# Tuning a minibinder against an Actinomycetes acetyltransferase

The target, a putative acetyltransferase from Actinomycetes (possibly a single domain of it): MGLVSYDERYWGGGFGTEALRMWTTYLFSRTDALRLDFATYSGNPGMITPGRRLGFVEEGRFRRARRWSGGVHDAVVYGALREEWDQMNH

The starting 63-residue minibinder: MTNREMLARVIEEQALSRRGESPFSGVTFTPDAPPPLGGTYSADDMFEVLKALLRQMIAEEEN

Predicted structure:
């Protein structure tokens, strides 16, 4: 289990999910992008869980490729497709 | 909670978490579009945009 260094009282209530939703919608509205990717470390459930809730899919994982907060993690990439984003609720 | 209130809470929490204490710390975002609106964004870039969106929502509610 990776280290978690943020205040879950605020981020565990769904604010991270809403921030990601608003950001993704903004980027699709202001660009002609067909997809949006985010990259993070494998021990970051605070980002990965919201990503999965919003329909982002793991696109890649590089084992032990990310040093973060004193640990070694996999580097992970998640992606959302514009056509799926438009269909779901966004 | 309204979208404006939610966004205000997100901005407040980001301010309290500035030294890598949010789930967005170390995260990058890449829409597949050319600059200036495409390219790779940091968490700081995202929060600056979200702050601007909040200001817009406030201004729209006052009209």
């Amino acid at each position: 289990m990776g280290l978690v260094s943020y205040d879950e009282r605020y981020w565990g209530g769904g604010f991270g999910t809403e921030a990601l939703r608003m950001w993704t919608t903004y980027l699709f509205s202001r660009t002609d992008a067909l997809r949006l990717d985010f990259a993070t470390y494998s021990g970051n459930p605070g980002m990965i869980t919201p990503g999965r809730r919003l329909g982002f899919v793991e696109e890649g994982r590089f084992r032990r490729a990310r040093r973060w907060s004193g640990g070694v993690h996999d580097a992970v990439v998640y992606g959302a497709l514009r056509e799926e984003w438009d269909q779901m609720n966004h | 909670m309204t979208n404006r209130e939610m966004l205000a809470r997100v901005i407040e929490e980001q301010a309290l978490s500035r030294r890598g204490e949010s789930p967005f710390s170390g995260v990058t975002f890449t829409p597949d579009a050319p600059p200036p609106l495409g390219g790779t964004y940091s968490a700081d870039d995202m929060f600056e945009v979200l702050k601007a969106l909040l200001r817009q929502m406030i201004a729209e509610e006052e009209n």

The site had two main parts: a largely hydrophobic target helix running from F15 to R30, and a target strand from R35 to T40. The binder's two helices lay against the first, and its short strand paired with the second. The binder loop leading into that strand reached target W11, M47 and W68.

All structures and binding outcomes here are computed, with no experiment behind them. Each trial mutated the parent, meaning the best design so far, and was compared with it.

## Trial 1: E21Q, Y41G, L53Q

The E21Q, Y41G, L53Q variant showed a large loss of predicted affinity and could not be placed reliably. In the parent, binder E21 touched target S5 and Y6, while binder Y41 and L53 covered target W23, L27 and Y26. Glycine removes a ring and glutamine makes a greasy contact polar, so lost hydrophobic cover is a plausible cause.

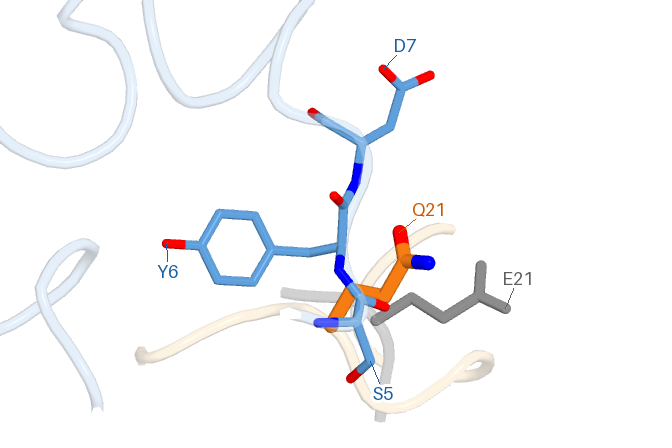
E21Q overlaid on the parent's pose near target S5, Y6 and D7, with the old side chain gray, the new one orange and target residues blue. In every panel, a dashed line is a polar contact in that particular model; some don't hold up in repeat predictions, and the text doesn't count them.

## Trial 2: M6D, E21K, F24K

The bottom line on M6D, E21K and F24K was much poorer predicted binding. No dependable pose emerged. Binder M6 had rested on target F15 and E18, and binder F24 among target W11, G16, A19 and M47. Charges probably suited neither spot, though their effects can't be separated from the charge reversal at binder 21.

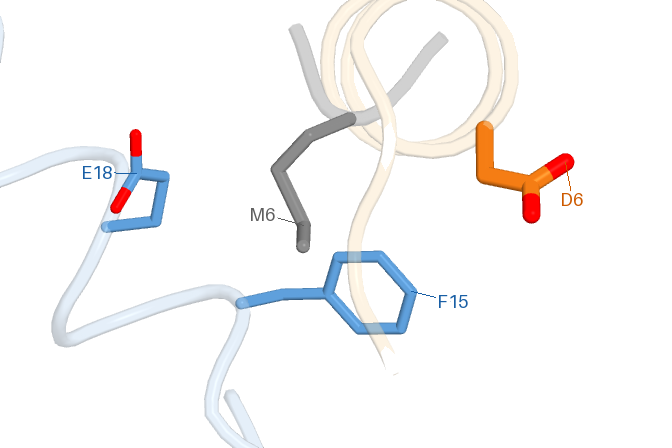
M6D beside target F15 and E18.

## Trial 3: Q14Y, F24L, V27T

Together, Q14Y, F24L and V27T were predicted to be strongly affinity-reducing. The binding mode became uncertain. Binder Q14 had only grazed target W11, but binder F24 and V27 both leaned on target M47. Shrinking one and giving the other a hydroxyl may have weakened that hydrophobic cluster.

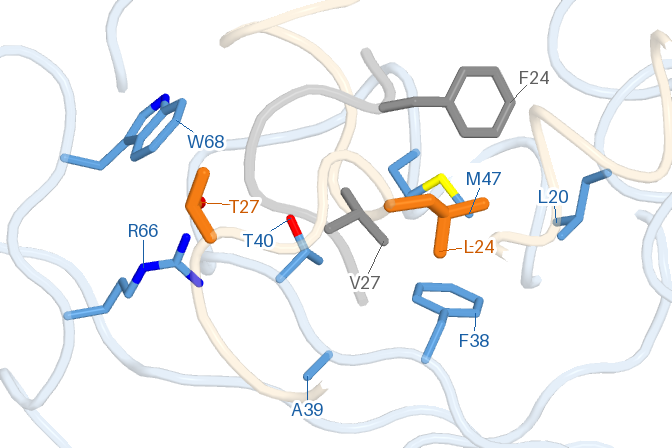
F24L and V27T overlaid on the parent's pose, with target F38, M47 and W68.

## Trial 4: F24Y

The F24Y variant's modelled affinity was lower than the parent's. The tyrosine kept target M47 but lost W11, G16 and A19, and the binder's first helix shifted its contacts. Binder D32 also came near the like-charged target D32. Tyrosine adds only a hydroxyl, which suggests this pocket had little room for a polar tip.

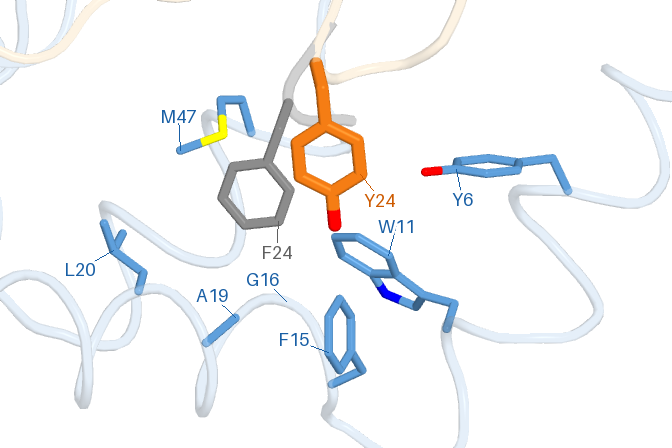
F24Y among target W11, G16, A19 and M47.

## Trial 5: P23I, V27F, Y41I

With P23I, V27F and Y41I, the binder's affinity was expected to fall steeply. Its position on the target was unresolved. Binder P23 had touched target Y6, W11 and G46 and made a backbone hydrogen bond to N44. Losing proline's rigidity could have loosened the loop, or phenylalanine could have crowded target F38 and M47. Binder 41 lost its ring too, so the cause is unclear.

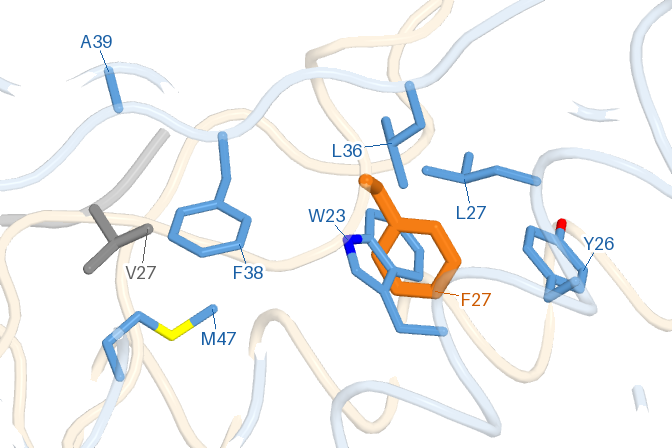
V27F overlaid on the parent's pose near target F38 and M47.

## Trial 6: E13D

E13D gave a large loss of predicted affinity. Binder E13, in the first helix, had lain against target Y10 and W11, and the variant found no convincing pose. Aspartate keeps the charge but is shorter and a poorer helix former, so reach or helix stability may have mattered.

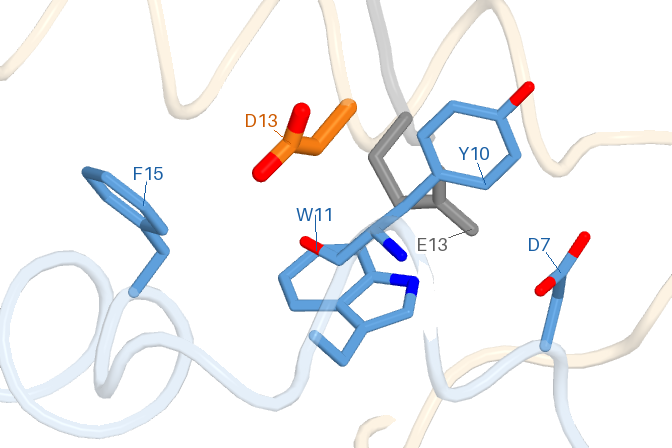
E13D near target Y10, W11 and F15.

## Trial 7: S22V

For S22V, the verdict was far poorer predicted binding. The parent's loop serine touched target W11, whereas the variant had no trustworthy placement. Branched valine may have distorted the loop, but that lone contact doesn't explain so large a drop.

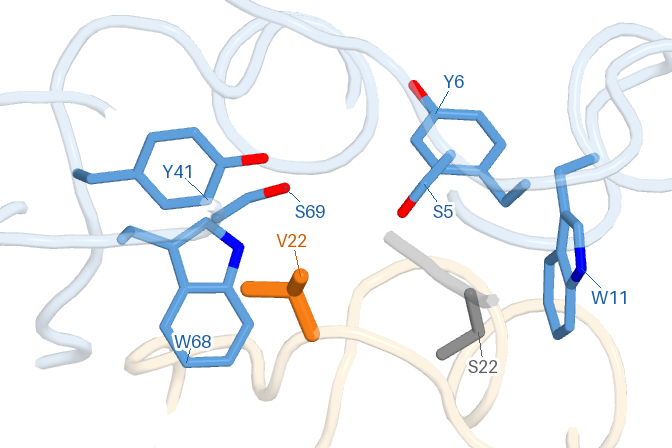
S22V overlaid on the parent's pose near target Y6, W11 and W68.

## Trial 8: V27E, P31Q

V27E with P31Q came out as sharply affinity-reducing in the prediction. The complex could not be modelled with confidence. These binder positions flank the strand: V27 had met target F38 and M47, and P31 target L27 and L36. Both swaps brought polar groups to nonpolar surfaces, where shedding water would probably be costly.

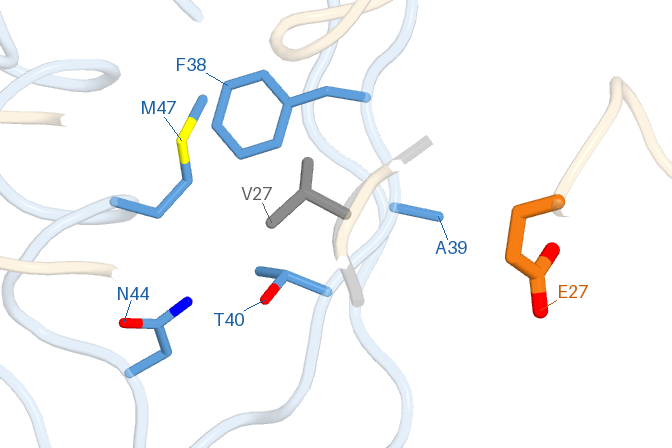
V27E overlaid on the parent's pose beside target F38 and M47.

## Trial 9: P31E, M46E

With P31E and M46E, computed affinity was far below the parent's. Again, no pose was reliable. Binder P31 had sat on two target leucines and binder M46, in the second helix, on target W23. Either glutamate could have left a charge buried without a partner.

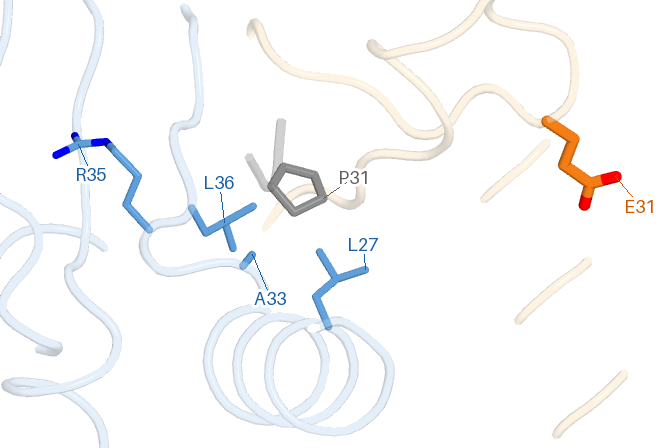
P31E overlaid on the parent's pose near target L27 and L36.

## Trial 10: M6S

A binder carrying M6S was expected to lose much of its affinity. This single mutation left the pose undetermined. Serine is too short to cover target F15 and E18 as methionine did. Alongside trial 2, this suggests that binder position 6 needed nonpolar bulk.

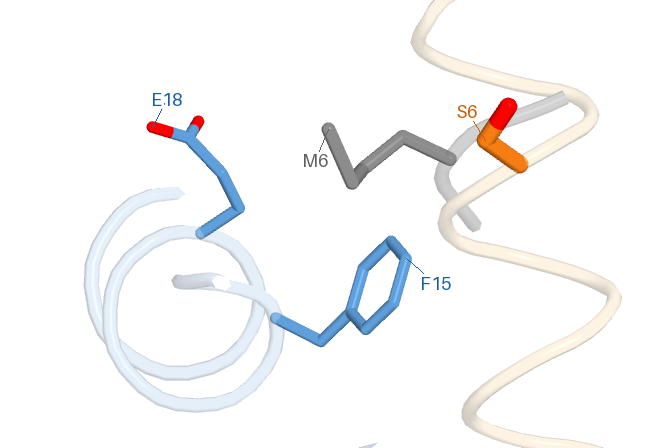
M6S overlaid on the parent's pose beside target F15 and E18.

## Trial 11: E13R, G38P

The E13R, G38P variant suffered a large predicted affinity loss. The arginine traded target Y10 and W11 for F15, and the two D32 residues, binder and target, drew close again. Binder 38 had no stable target contact before or after, though proline could have strained its loop. The contacts don't clearly account for the size of the loss.

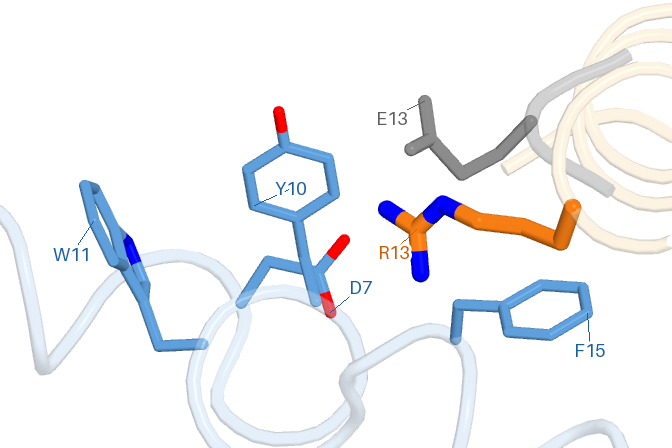
E13R near target Y10, W11 and F15.

## Trial 12: Q14M, G26W, M46V

The upshot of Q14M, G26W and M46V was much weaker predicted binding. No clear binding mode remained. Binder G26 had made a backbone hydrogen bond to target R66, in a loop that may not accommodate tryptophan. Valine at binder 46 also offered less reach toward target W23, while binder 14 had little contact to lose.

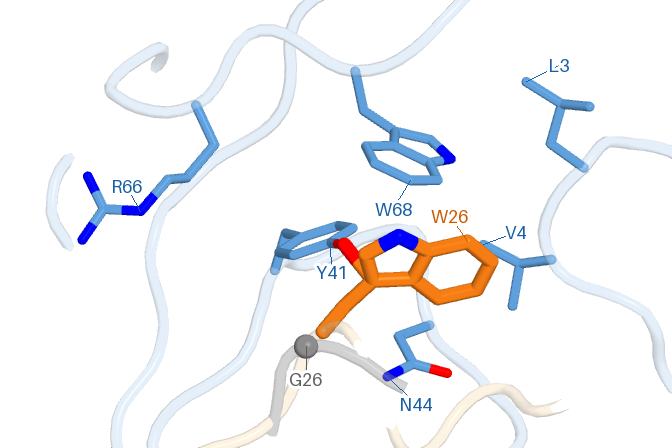
G26W near target N44, R66 and W68.

## Trial 13: E21Q, T30Y

E21Q with T30Y was predicted to be affinity-enhancing, and this variant became the parent. Binder Y30 kept the backbone hydrogen bond to target D37 and added side-chain packing on D37 and A39. Binder Q21 let go of target S5 and Y6.

The pose also shifted: binder M6 gained target A19, P23 gained M47 and F24 gained F15. Binder N3 and L7 left target M22, and binder V10 left target A19. Those same contacts vanished in trials 4 and 11, so their loss alone evidently didn't decide the outcome. Neither mutation can take sole credit.

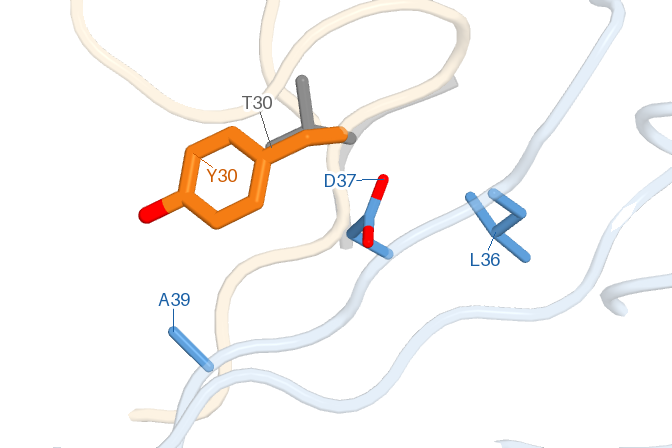
T30Y beside target L36, D37 and A39.

## Trial 14: M6F

The M6F variant's predicted affinity was much higher than the parent's, so it was carried forward. Phenylalanine kept methionine's contacts with target F15, E18 and A19 and also reached M22. A broad, rigid ring probably covered this helix face more fully, which fits the losses seen with serine and aspartate here.

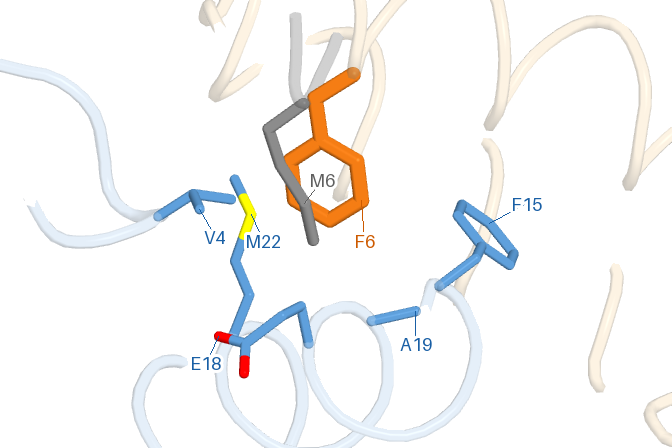
M6F against target F15, E18, A19 and M22.

## Trial 15: Y30T, P31I, Y41R

With Y30T, P31I and Y41R, affinity was expected to rise, making this the new parent. Binder 30 returned to threonine, losing its packing on target D37 but keeping the backbone bond. At binder 31, isoleucine exchanged target L36 for L27 and A33, while binder R41 kept target W23 and lost L27. Binder D32 lost its backbone bond to target R35.

Isoleucine may suit this nonpolar patch better than the glutamine and glutamate tried earlier, and arginine's long stem can lie along a tryptophan ring. No variant isolated either effect.

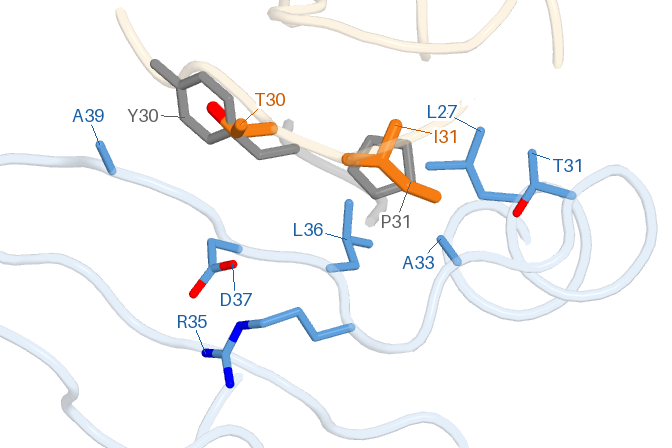
P31I and Y30T near target L27, A33, L36 and D37.

## Trial 16: D45L

D45L left predicted affinity about level, and the parent was retained. In the binder's second helix, leucine settled onto target W23, which aspartate had only brushed. Binder F29 gained target L20 and L36, binder V27 lost target F38, and binder L37 swapped target R30 for Y26. The gains and losses may have cancelled.

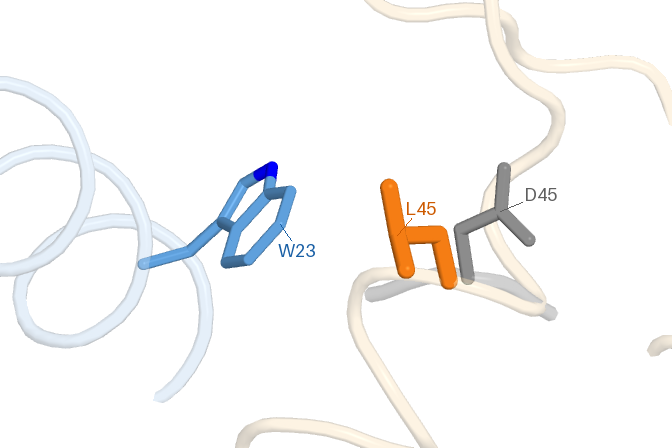
D45L next to target W23.

## Trial 17: T28V

The bottom line on T28V was far poorer predicted binding. Binder T28 had paired with target A39 through the backbone, and the variant lacked a credible pose. Valine has nearly the same shape and could make the same bond, so the contacts don't explain this. The hydroxyl may have helped organize the binder locally.

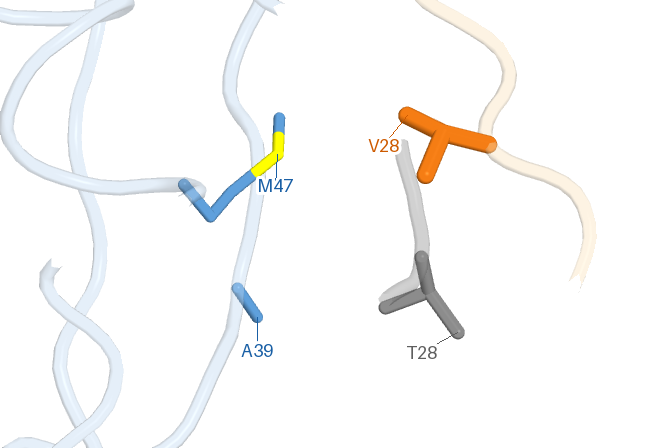
T28V overlaid on the parent's pose near target A39 and M47.

## Trial 18: L50G, L53I

L50G with L53I was modelled as affinity-reducing. Binder L50 had spanned target A19, M22 and W23, whereas glycine only skimmed M22. Binder I53 preserved the contacts with target M22 and Y26. Elsewhere, binder D32 regained its bond to target R35 and binder P23 lost target M47. The gap left by glycine, also a poor helix former, seems the likeliest cause.

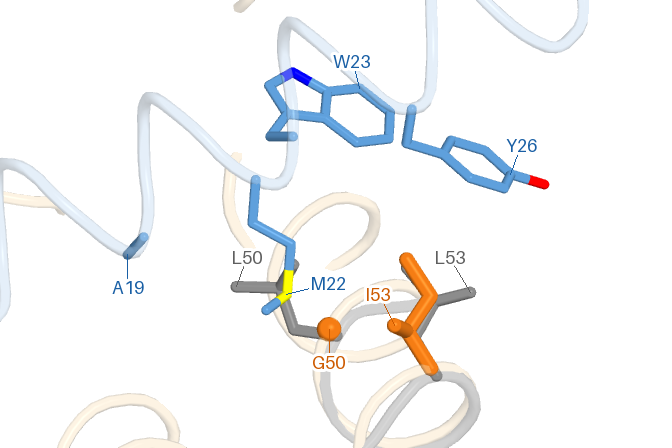
L53I and L50G against target A19, M22, W23 and Y26.

## Trial 19: E5I, E13N, L50K

With E5I, E13N and L50K, computed affinity was far lower than the parent's. The variant could not be positioned with any certainty. Binder E5 had made no lasting contact, and binder E13 had touched target F15. Lysine at binder 50 would put a charge against target A19, M22 and W23, though shortening binder 13 had also been costly in trial 6.

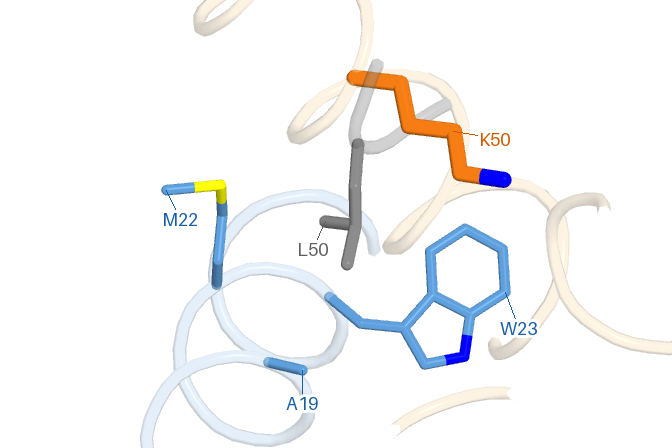
L50K overlaid on the parent's pose beside target A19, M22 and W23.

## What this target wants

The best design, from trial 15, carried M6F, E21Q, P31I and Y41R. Its interface was confidently modelled, and its predicted binding was far better than at the start.

The final sequence: MTNREFLARVIEEQALSRRGQSPFSGVTFTIDAPPPLGGTRSADDMFEVLKALLRQMIAEEEN

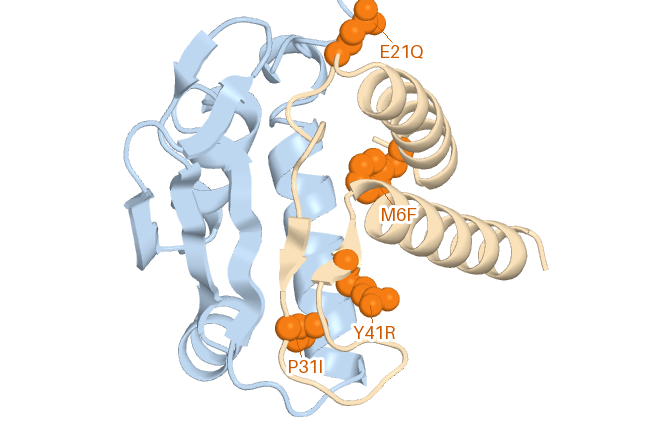
The final complex, with the target pale blue, the binder pale orange and the side chains that differ from the start as orange spheres.

The predictions favor hydrophobic cover along the target helix. The clearest case is phenylalanine at binder 6, spanning target F15 to M22. Binder M46, V49, L50 and L53 continue that cover over target M22, W23 and Y26. Binder 31 appears to want a nonpolar side chain near target L27, while binder 41 accepted arginine against target W23.

Around target M47, the models favor keeping binder P23, F24, V27 and F29, with phenylalanine preferred over tyrosine at 24. They also retain backbone hydrogen bonds from binder 23, 26, 28 and 30 to target N44, R66, A39 and D37, respectively. Binder 30 held its bond as either threonine or tyrosine.

The predictions argue against small or charged residues at binder 6 and 50, and against polar ones at 24, 27 and 31, though much of that evidence came from combined mutations. Even modest-looking swaps deserve caution: E13D, S22V and T28V each caused a large predicted loss alone.